Interviewer: The target is a DUF5615 domain-containing protein from unclassified Deltaproteobacteria. Which part of its surface does the binder cover?

Designer: A helical stretch and the neighbouring strands and loops, where hydrophobic side chains lie among several arginines. The structures and binding changes we discuss all come from computation, not laboratory measurement.

Interviewer: The target sequence is MSRATDRQILEYARDEQHIVITLDSDFHAILAVDNLDSPSVVRIRQEGLRGPELAKLLEKIRSRIGKQLENGAMATITEKTMRIRKIPLQESD

The starting binder, a nanobody numbered sequentially along its chain, is QVQLVETGGGLVQPGGSLRLSCTASGFTVSDYNMTWYRQAPGKQRELVAVITDIDGRTNYTDSVRGRFTISRDNTKNMVYLQMNSLKPEDTAVYYCNVLWSSSWGQGTQVTVSS

This is the structural model for those sequences.
Amino acid sequence: MSRATDRQILEYARDEQHIVITLDSDFHAILAVDNLDSPSVVRIRQEGLRGPELAKLLEKIRSRIGKQLENGAMATITEKTMRIRKIPLQESD
Amino acid sequence: QVQLVETGGGLVQPGGSLRLSCTASGFTVSDYNMTWYRQAPGKQRELVAVITDIDGRTNYTDSVRGRFTISRDNTKNMVYLQMNSLKPEDTAVYYCNVLWSSSWGQGTQVTVSS
């Protein structure tokens, strides 16, 4: 998938106030390079999640970090951890 | 103990090239999105390049795209920044970091001047 297409996806999600959920690391890299303050992007680093397991994980994400995601954040979810950082990564002091 | 040490800075004429190196210890560089940032005097630190974890795709800010190349050597646990066609505007202290970290090392000074 081209990076121009990934930027279009981020632009659409920002304009619609959507959170992006992805398996791909490219969206976090673009948030960083372009120093974007939205949309929030959640990267899931767990493979083989389907149906009920994925729904359960998404609910856990919403309940634990939903407020942070509403305020602009990038997050990485592994089997054992949820790592999160507020965006934009580079703010005025 | 996690540590990142930047080297390779120096004084270079406009149009010249430098390669910066970042030696990582205490973690494996391919497990993280790795970055180069720079900070010019009186300015905020700005990101210039990212190399993604596992598959190593690269991203650059517009000001350096086509001139700078981020890369890594997983066997040496190192990250590099190849800087070509250097301009006076590239003068800064350059820092290597993990994307998720707000802790900074000493950096390495790059000065582009006639």

The first step is Trp100→Lys in the binder's CDR3. Trp100 rests against the target's His28, Met74, Ala75, Thr76, Arg83, Ile84 and Arg85. Would the substitution strengthen the grip?

Designer: No, the predicted grip is far weaker, and no reliable pose emerges. Lysine probably fails to cover this broad patch, and brings positive charge near two arginines.

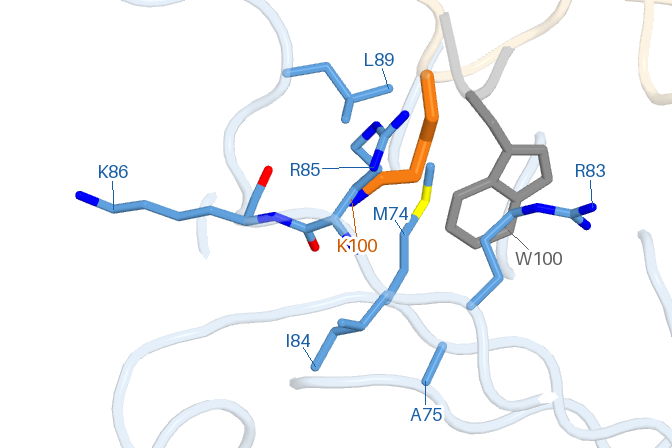
Trp100→Lys overlaid on the earlier pose near Met74, Arg83 and Arg85, with the old side chain gray, the new orange and target residues blue. Throughout, dashed lines are the polar contacts of just the one model drawn; the text follows the consensus of the predictions, so the two can differ.

Interviewer: Next come Asp31→Asn, Asn33→Ser, Thr52→Lys and Trp100→Tyr. Asp31 grazes the target's Arg45, Asn33 grazes Ser25 and His28, Thr52 leans on Ser25, and Trp100 covers the Met74 patch. Does this strengthen or weaken the complex?

Designer: It weakens the modelled complex greatly. With an uncertain pose and four simultaneous substitutions, none can be singled out.

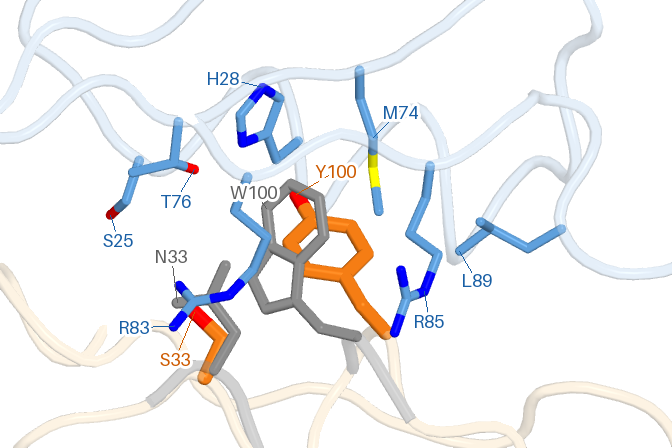
Trp100→Tyr and Asn33→Ser overlaid on the earlier pose, near target Ser25, His28 and Met74.

Interviewer: In CDR2, Arg57 forms salt bridges with the target's Asp24 and Asp26. Is Arg57→His a gain, a loss or neutral?

Designer: A predicted gain, making it the current lead. His57 hydrogen-bonds to Asp26 and lies against it, while the binder's Tyr32 and Ile54 now meet Arg83 and Arg45 respectively. That closer seating may outweigh the lost salt bridges.

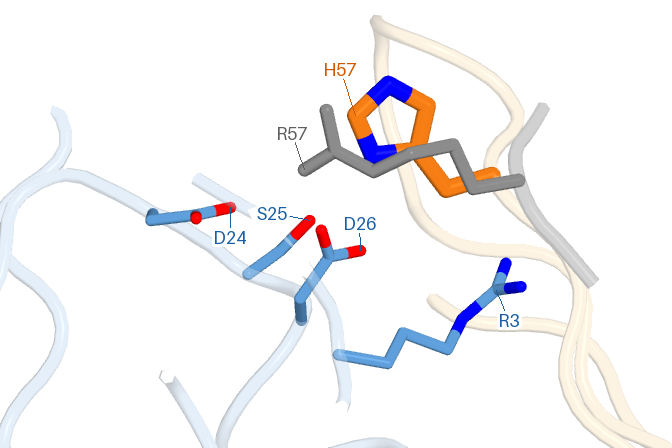
Arg57→His beside target Arg3, Asp24, Ser25 and Asp26.

Interviewer: With His57 kept, Trp100→Gly removes the ring from the Met74 patch. What is your estimate?

Designer: It likely impairs binding severely. Glycine only skims Met74, Arg83 and Arg85, and the binder's Asp53 loses its salt bridge to Arg45. New hydrogen bonds to Ser25 apparently cannot replace the ring's packing.

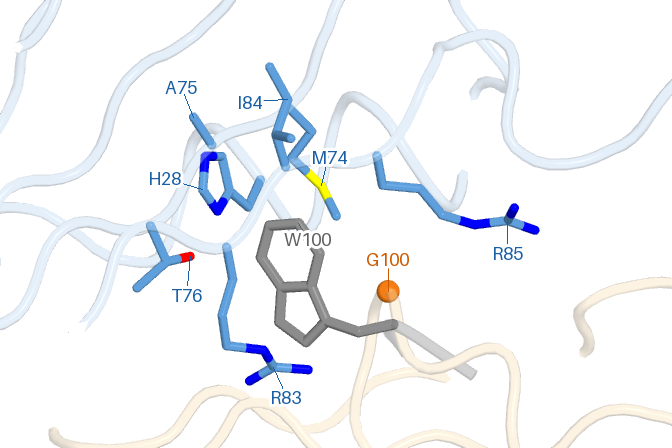
Trp100→Gly at the target patch containing His28, Met74, Arg83 and Arg85.

Interviewer: Thr58 in CDR2 just brushes the target's Arg3. Can Thr58→Ile out-bind the current lead?

Designer: No, it is predicted to fall far short. It adds a backbone hydrogen bond to Arg3, and the binder's Leu99 reaches Ala32, so the contacts don't explain the drop.

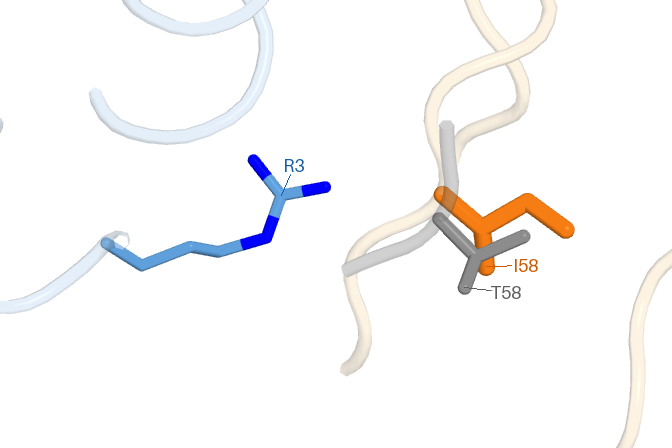
Thr58→Ile next to target Arg3.

Interviewer: His57 hydrogen-bonds to Asp26, and Trp100 covers the Met74 patch. How do His57→Tyr and Trp100→Asn together change binding?

Designer: They sharply erode predicted binding, leaving no dependable pose. Small, polar asparagine probably covers the patch poorly, although Tyr57 may contribute.

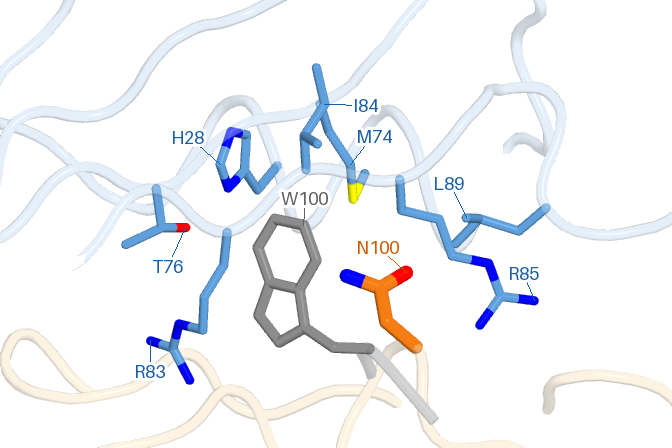
Trp100→Asn among target His28, Met74, Arg83 and Arg85.

Interviewer: Now take Val29→Ile, Thr52→Val, His57→Arg and Trp100→Asn. Val29 has no lasting target contact, Thr52 hydrogen-bonds to Ser25, His57 to Asp26, and Trp100 lies on its patch. Would these tighten the grip?

Designer: No, the computed grip is much weaker and the placement unresolved. Losing the ring is again a suspect, and valine lacks threonine's hydroxyl, but their effects are inseparable.

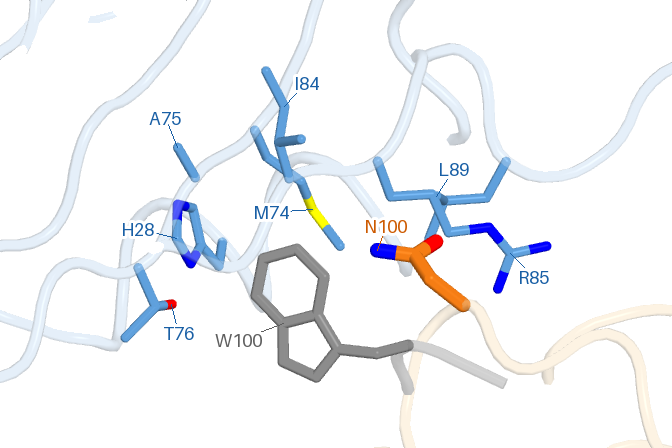
Trp100→Asn overlaid on the earlier pose, near target His28, Met74 and Arg85.

Interviewer: His57→Gly alone removes the side chain resting on Asp26. Is the complex stronger or weaker?

Designer: Far weaker in the prediction, with no settled pose. Glycine offers Asp26 no side-chain partner and may also loosen CDR2.

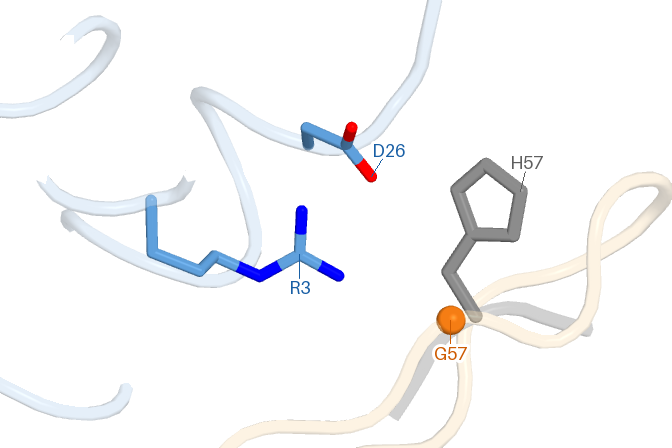
His57→Gly near target Arg3 and Asp26.

Interviewer: Consider Asn33→Asp, Thr52→Ser, His57→Thr and Trp100→Gly. The old residues respectively graze Ser25 and His28, bond to Ser25, bond to Asp26 and cover the Met74 patch. How would you label this variant?

Designer: A large predicted loss, without a trustworthy pose. Gly100 was damaging by itself, so this says little about the others.

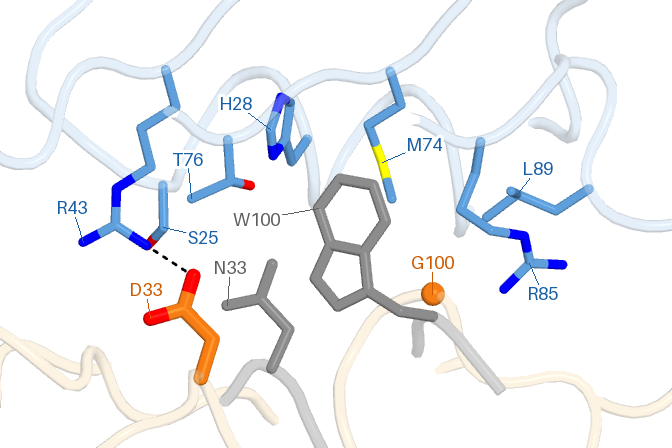
Trp100→Gly and Asn33→Asp, with target Ser25, His28, Arg43 and Met74.

Interviewer: The next step combines Ile54→His, His57→Arg, Trp100→Phe and Ser101→Asp. Ile54 leans on Arg45, His57 bonds to Asp26, Trp100 covers its patch, and Ser101 has a backbone hydrogen bond with Arg85. What do you expect?

Designer: It likely improves binding, and all four carry forward in the current lead. Phe100 keeps tryptophan's packing partners and adds a backbone hydrogen bond to Arg83, with which Asp101 forms a salt bridge. Arg57 pairs with Asp26 and bonds to Met1's backbone, while His54 only grazes Arg45. A nonpolar ring beside an acid plausibly suits this arginine-lined patch, but no substitution earns individual credit.

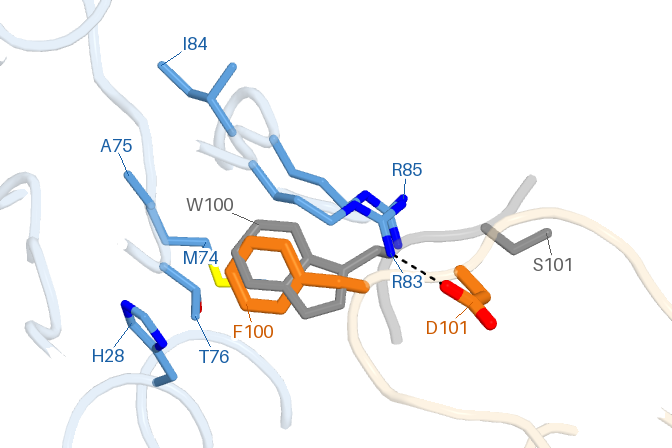
Trp100→Phe and Ser101→Asp against target His28, Met74, Arg83 and Arg85.

Interviewer: Val29 in CDR1 makes no consistent target contact. Can Val29→Ile beat the current lead?

Designer: No, its predicted binding falls short. Ile29 also stays off the target. The binder's Asn59 gains a hydrogen bond to Asp26, but Arg57 approaches the like-charged Arg3, so the cost may be indirect.

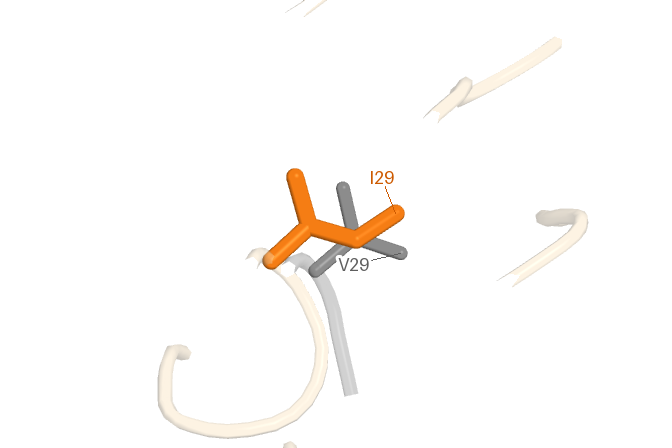
Val29→Ile, with no target residue close enough to draw.

Interviewer: What do Thr52→Val, His54→Ile, Phe100→Tyr and Asp101→Ser do to binding? At present Thr52 touches Ser25, His54 grazes Arg45, Phe100 covers the Met74 patch and Asp101 pairs with Arg83.

Designer: They erode it heavily in the model, and the pose becomes uncertain. Serine cannot keep the salt bridge, though any of the four may matter.

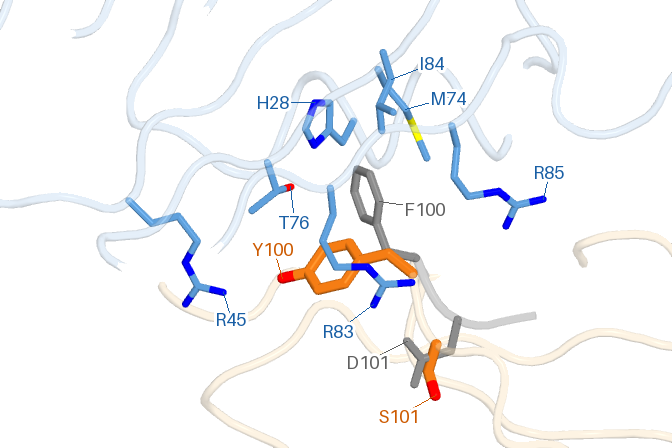
Phe100→Tyr and Asp101→Ser overlaid on the earlier pose, near target Met74, Arg83 and Arg85.

Interviewer: Asp31 has a backbone hydrogen bond with Arg45, and Phe100 sits on its patch. Would Asp31→Glu with Phe100→Tyr strengthen the hold?

Designer: No, the predicted hold weakens greatly. Glu31 only brushes Arg45. Tyr100 hydrogen-bonds to His28 and Thr76, but its packing shrinks to Met74, and Asp101 loses Arg83. The hydroxyl may displace the ring, though Glu31 clouds that reading.

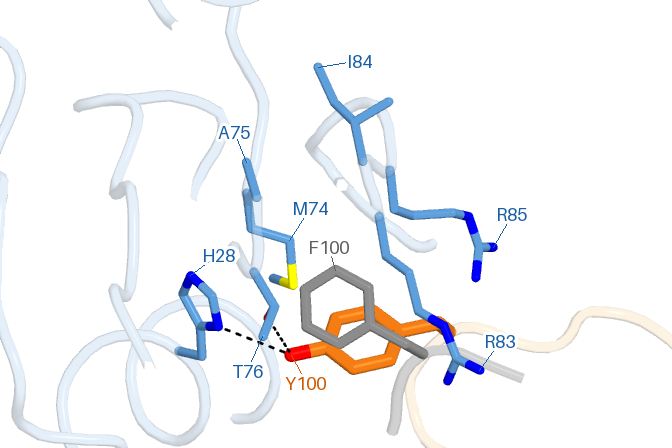
Phe100→Tyr among target His28, Met74, Thr76 and Arg83.

Interviewer: Next are Asp53→Glu, Leu99→Met, Phe100→Trp and Asp101→Thr. Asp53 pairs with Arg43 and Arg45, Leu99 touches His28 and Met74, Phe100 covers its patch, and Asp101 pairs with Arg83. Do they strengthen or weaken the complex?

Designer: They weaken it greatly, as computed. Glu53 switches to Arg83, Met99 touches Ala32, Met74 and Leu89, Trp100 misses His28 and Arg83, and Thr101 only skims Arg85. Tryptophan served in earlier leads, so the disrupted salt bridges seem a likelier cause.

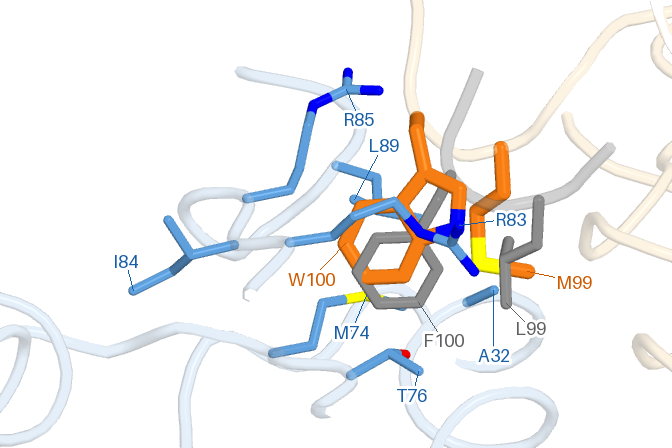
Phe100→Trp and Leu99→Met near target Ala32, Met74, Arg85 and Leu89.

Interviewer: Tyr32 now has no regular contact, Thr52 touches Ser25, Arg57 pairs with Asp26 and Asp101 with Arg83. Are Tyr32→Leu, Thr52→Pro, Arg57→Gly and Asp101→Tyr together a gain, a loss or neutral?

Designer: A predicted loss. Leu32, Pro52 and Gly57 make only glancing contacts. Tyr101 lies against Arg83, and Phe100 loses its backbone bond there. Giving up both salt bridges probably contributes.

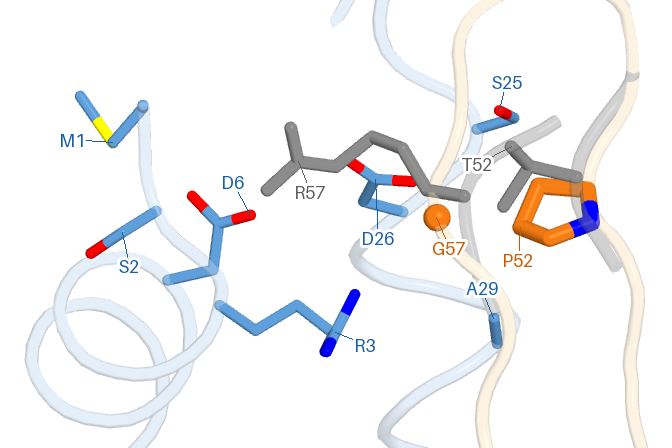
Arg57→Gly and Thr52→Pro near target Arg3, Ser25, Asp26 and Ala29.

Interviewer: Thr28 in CDR1 has no stable contact with the target. What is your estimate for Thr28→Ser?

Designer: It likely maintains binding, and the current lead stays. Serine makes no lasting contact either, so the missing methyl group seems unimportant.

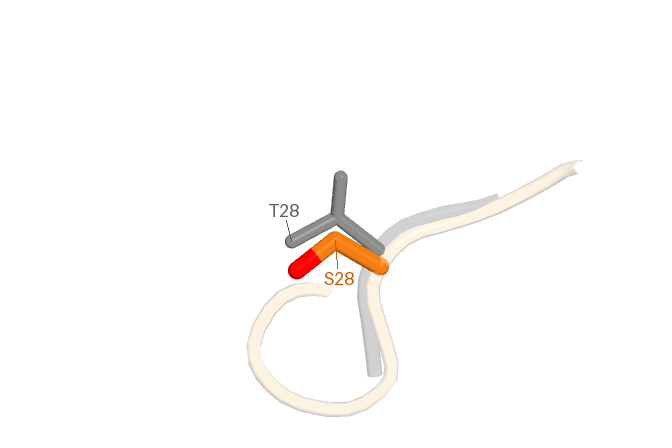
Thr28→Ser, with no target residue near enough to show.

Interviewer: Phe100 spans the Met74 patch and bonds to Arg83 through the backbone. Can Phe100→Gly out-bind the current lead?

Designer: No, the prediction puts it far behind. Gly100 has only a backbone hydrogen bond with Arg85. Leu99 loses its own bond there, and Asp101 loses Arg83, suggesting that the ring also positions its neighbours.

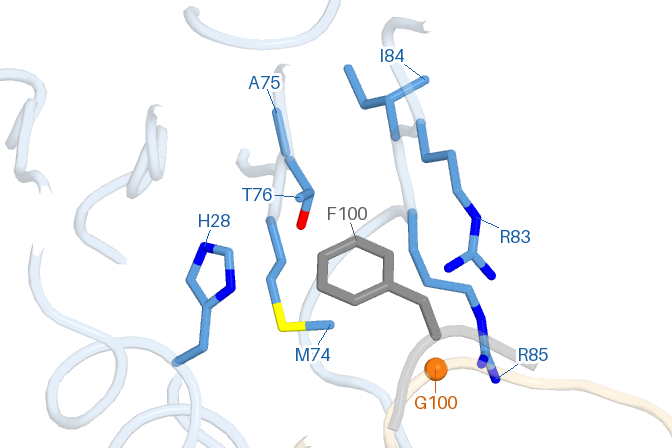
Phe100→Gly facing target His28, Met74, Arg83 and Arg85.

Interviewer: Ser30 has no persistent target contact, and Thr58 brushes Arg3. How do Ser30→Lys and Thr58→Pro change binding?

Designer: They boost predicted binding, and both are kept. Lys30 stays off the target, Pro58 still brushes Arg3, and the binder's Asn59 gains packing against Ala29. Proline might steady CDR2 in a way isoleucine cannot, but the contacts explain little and neither substitution is tested alone.

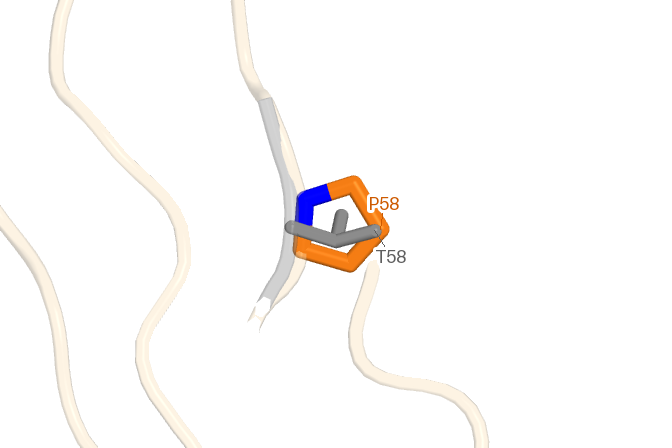
Thr58→Pro, with no target residue close enough to appear.

Interviewer: Which design is best overall?

Designer: That last one, predicted to bind far better than the start, with a confidently modelled interface. It carries Ser30→Lys, Ile54→His, Thr58→Pro, Trp100→Phe and Ser101→Asp, with position 57 back at arginine.

Its sequence is QVQLVETGGGLVQPGGSLRLSCTASGFTVKDYNMTWYRQAPGKQRELVAVITDHDGRPNYTDSVRGRFTISRDNTKNMVYLQMNSLKPEDTAVYYCNVLFDSSWGQGTQVTVSS

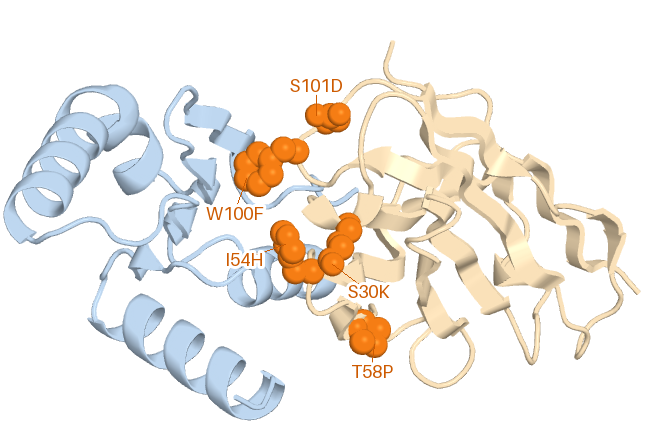
The final complex, with the target pale blue, the binder pale orange and side chains differing from the start as orange spheres.

Interviewer: So what does this target want from a binder?

Designer: The predictions favor phenylalanine or tryptophan at binder position 100, spread across the target's His28, Met74, Thr76 and Arg83 to Arg85, with Leu99 alongside. The best design sets Asp101 against Arg83 and Asp53 against Arg43 and Arg45. Position 57 needs a partner for Asp26, either arginine or histidine depending on its surroundings. The binder's Leu47, Val50 and Asn59 cover the helical face at Ala29, Ala32 and Val33, while Thr52 rests on Ser25.

The predictions argue against glycine or lysine at 100, glycine at 57, and isoleucine at 29 or 58. Tyrosine or asparagine at 100 and replacements for Thr52 or Asp53 also look risky, though they appear only in combination. Extra hydrogen bonds do not rescue predicted binding when the aromatic packing is lost.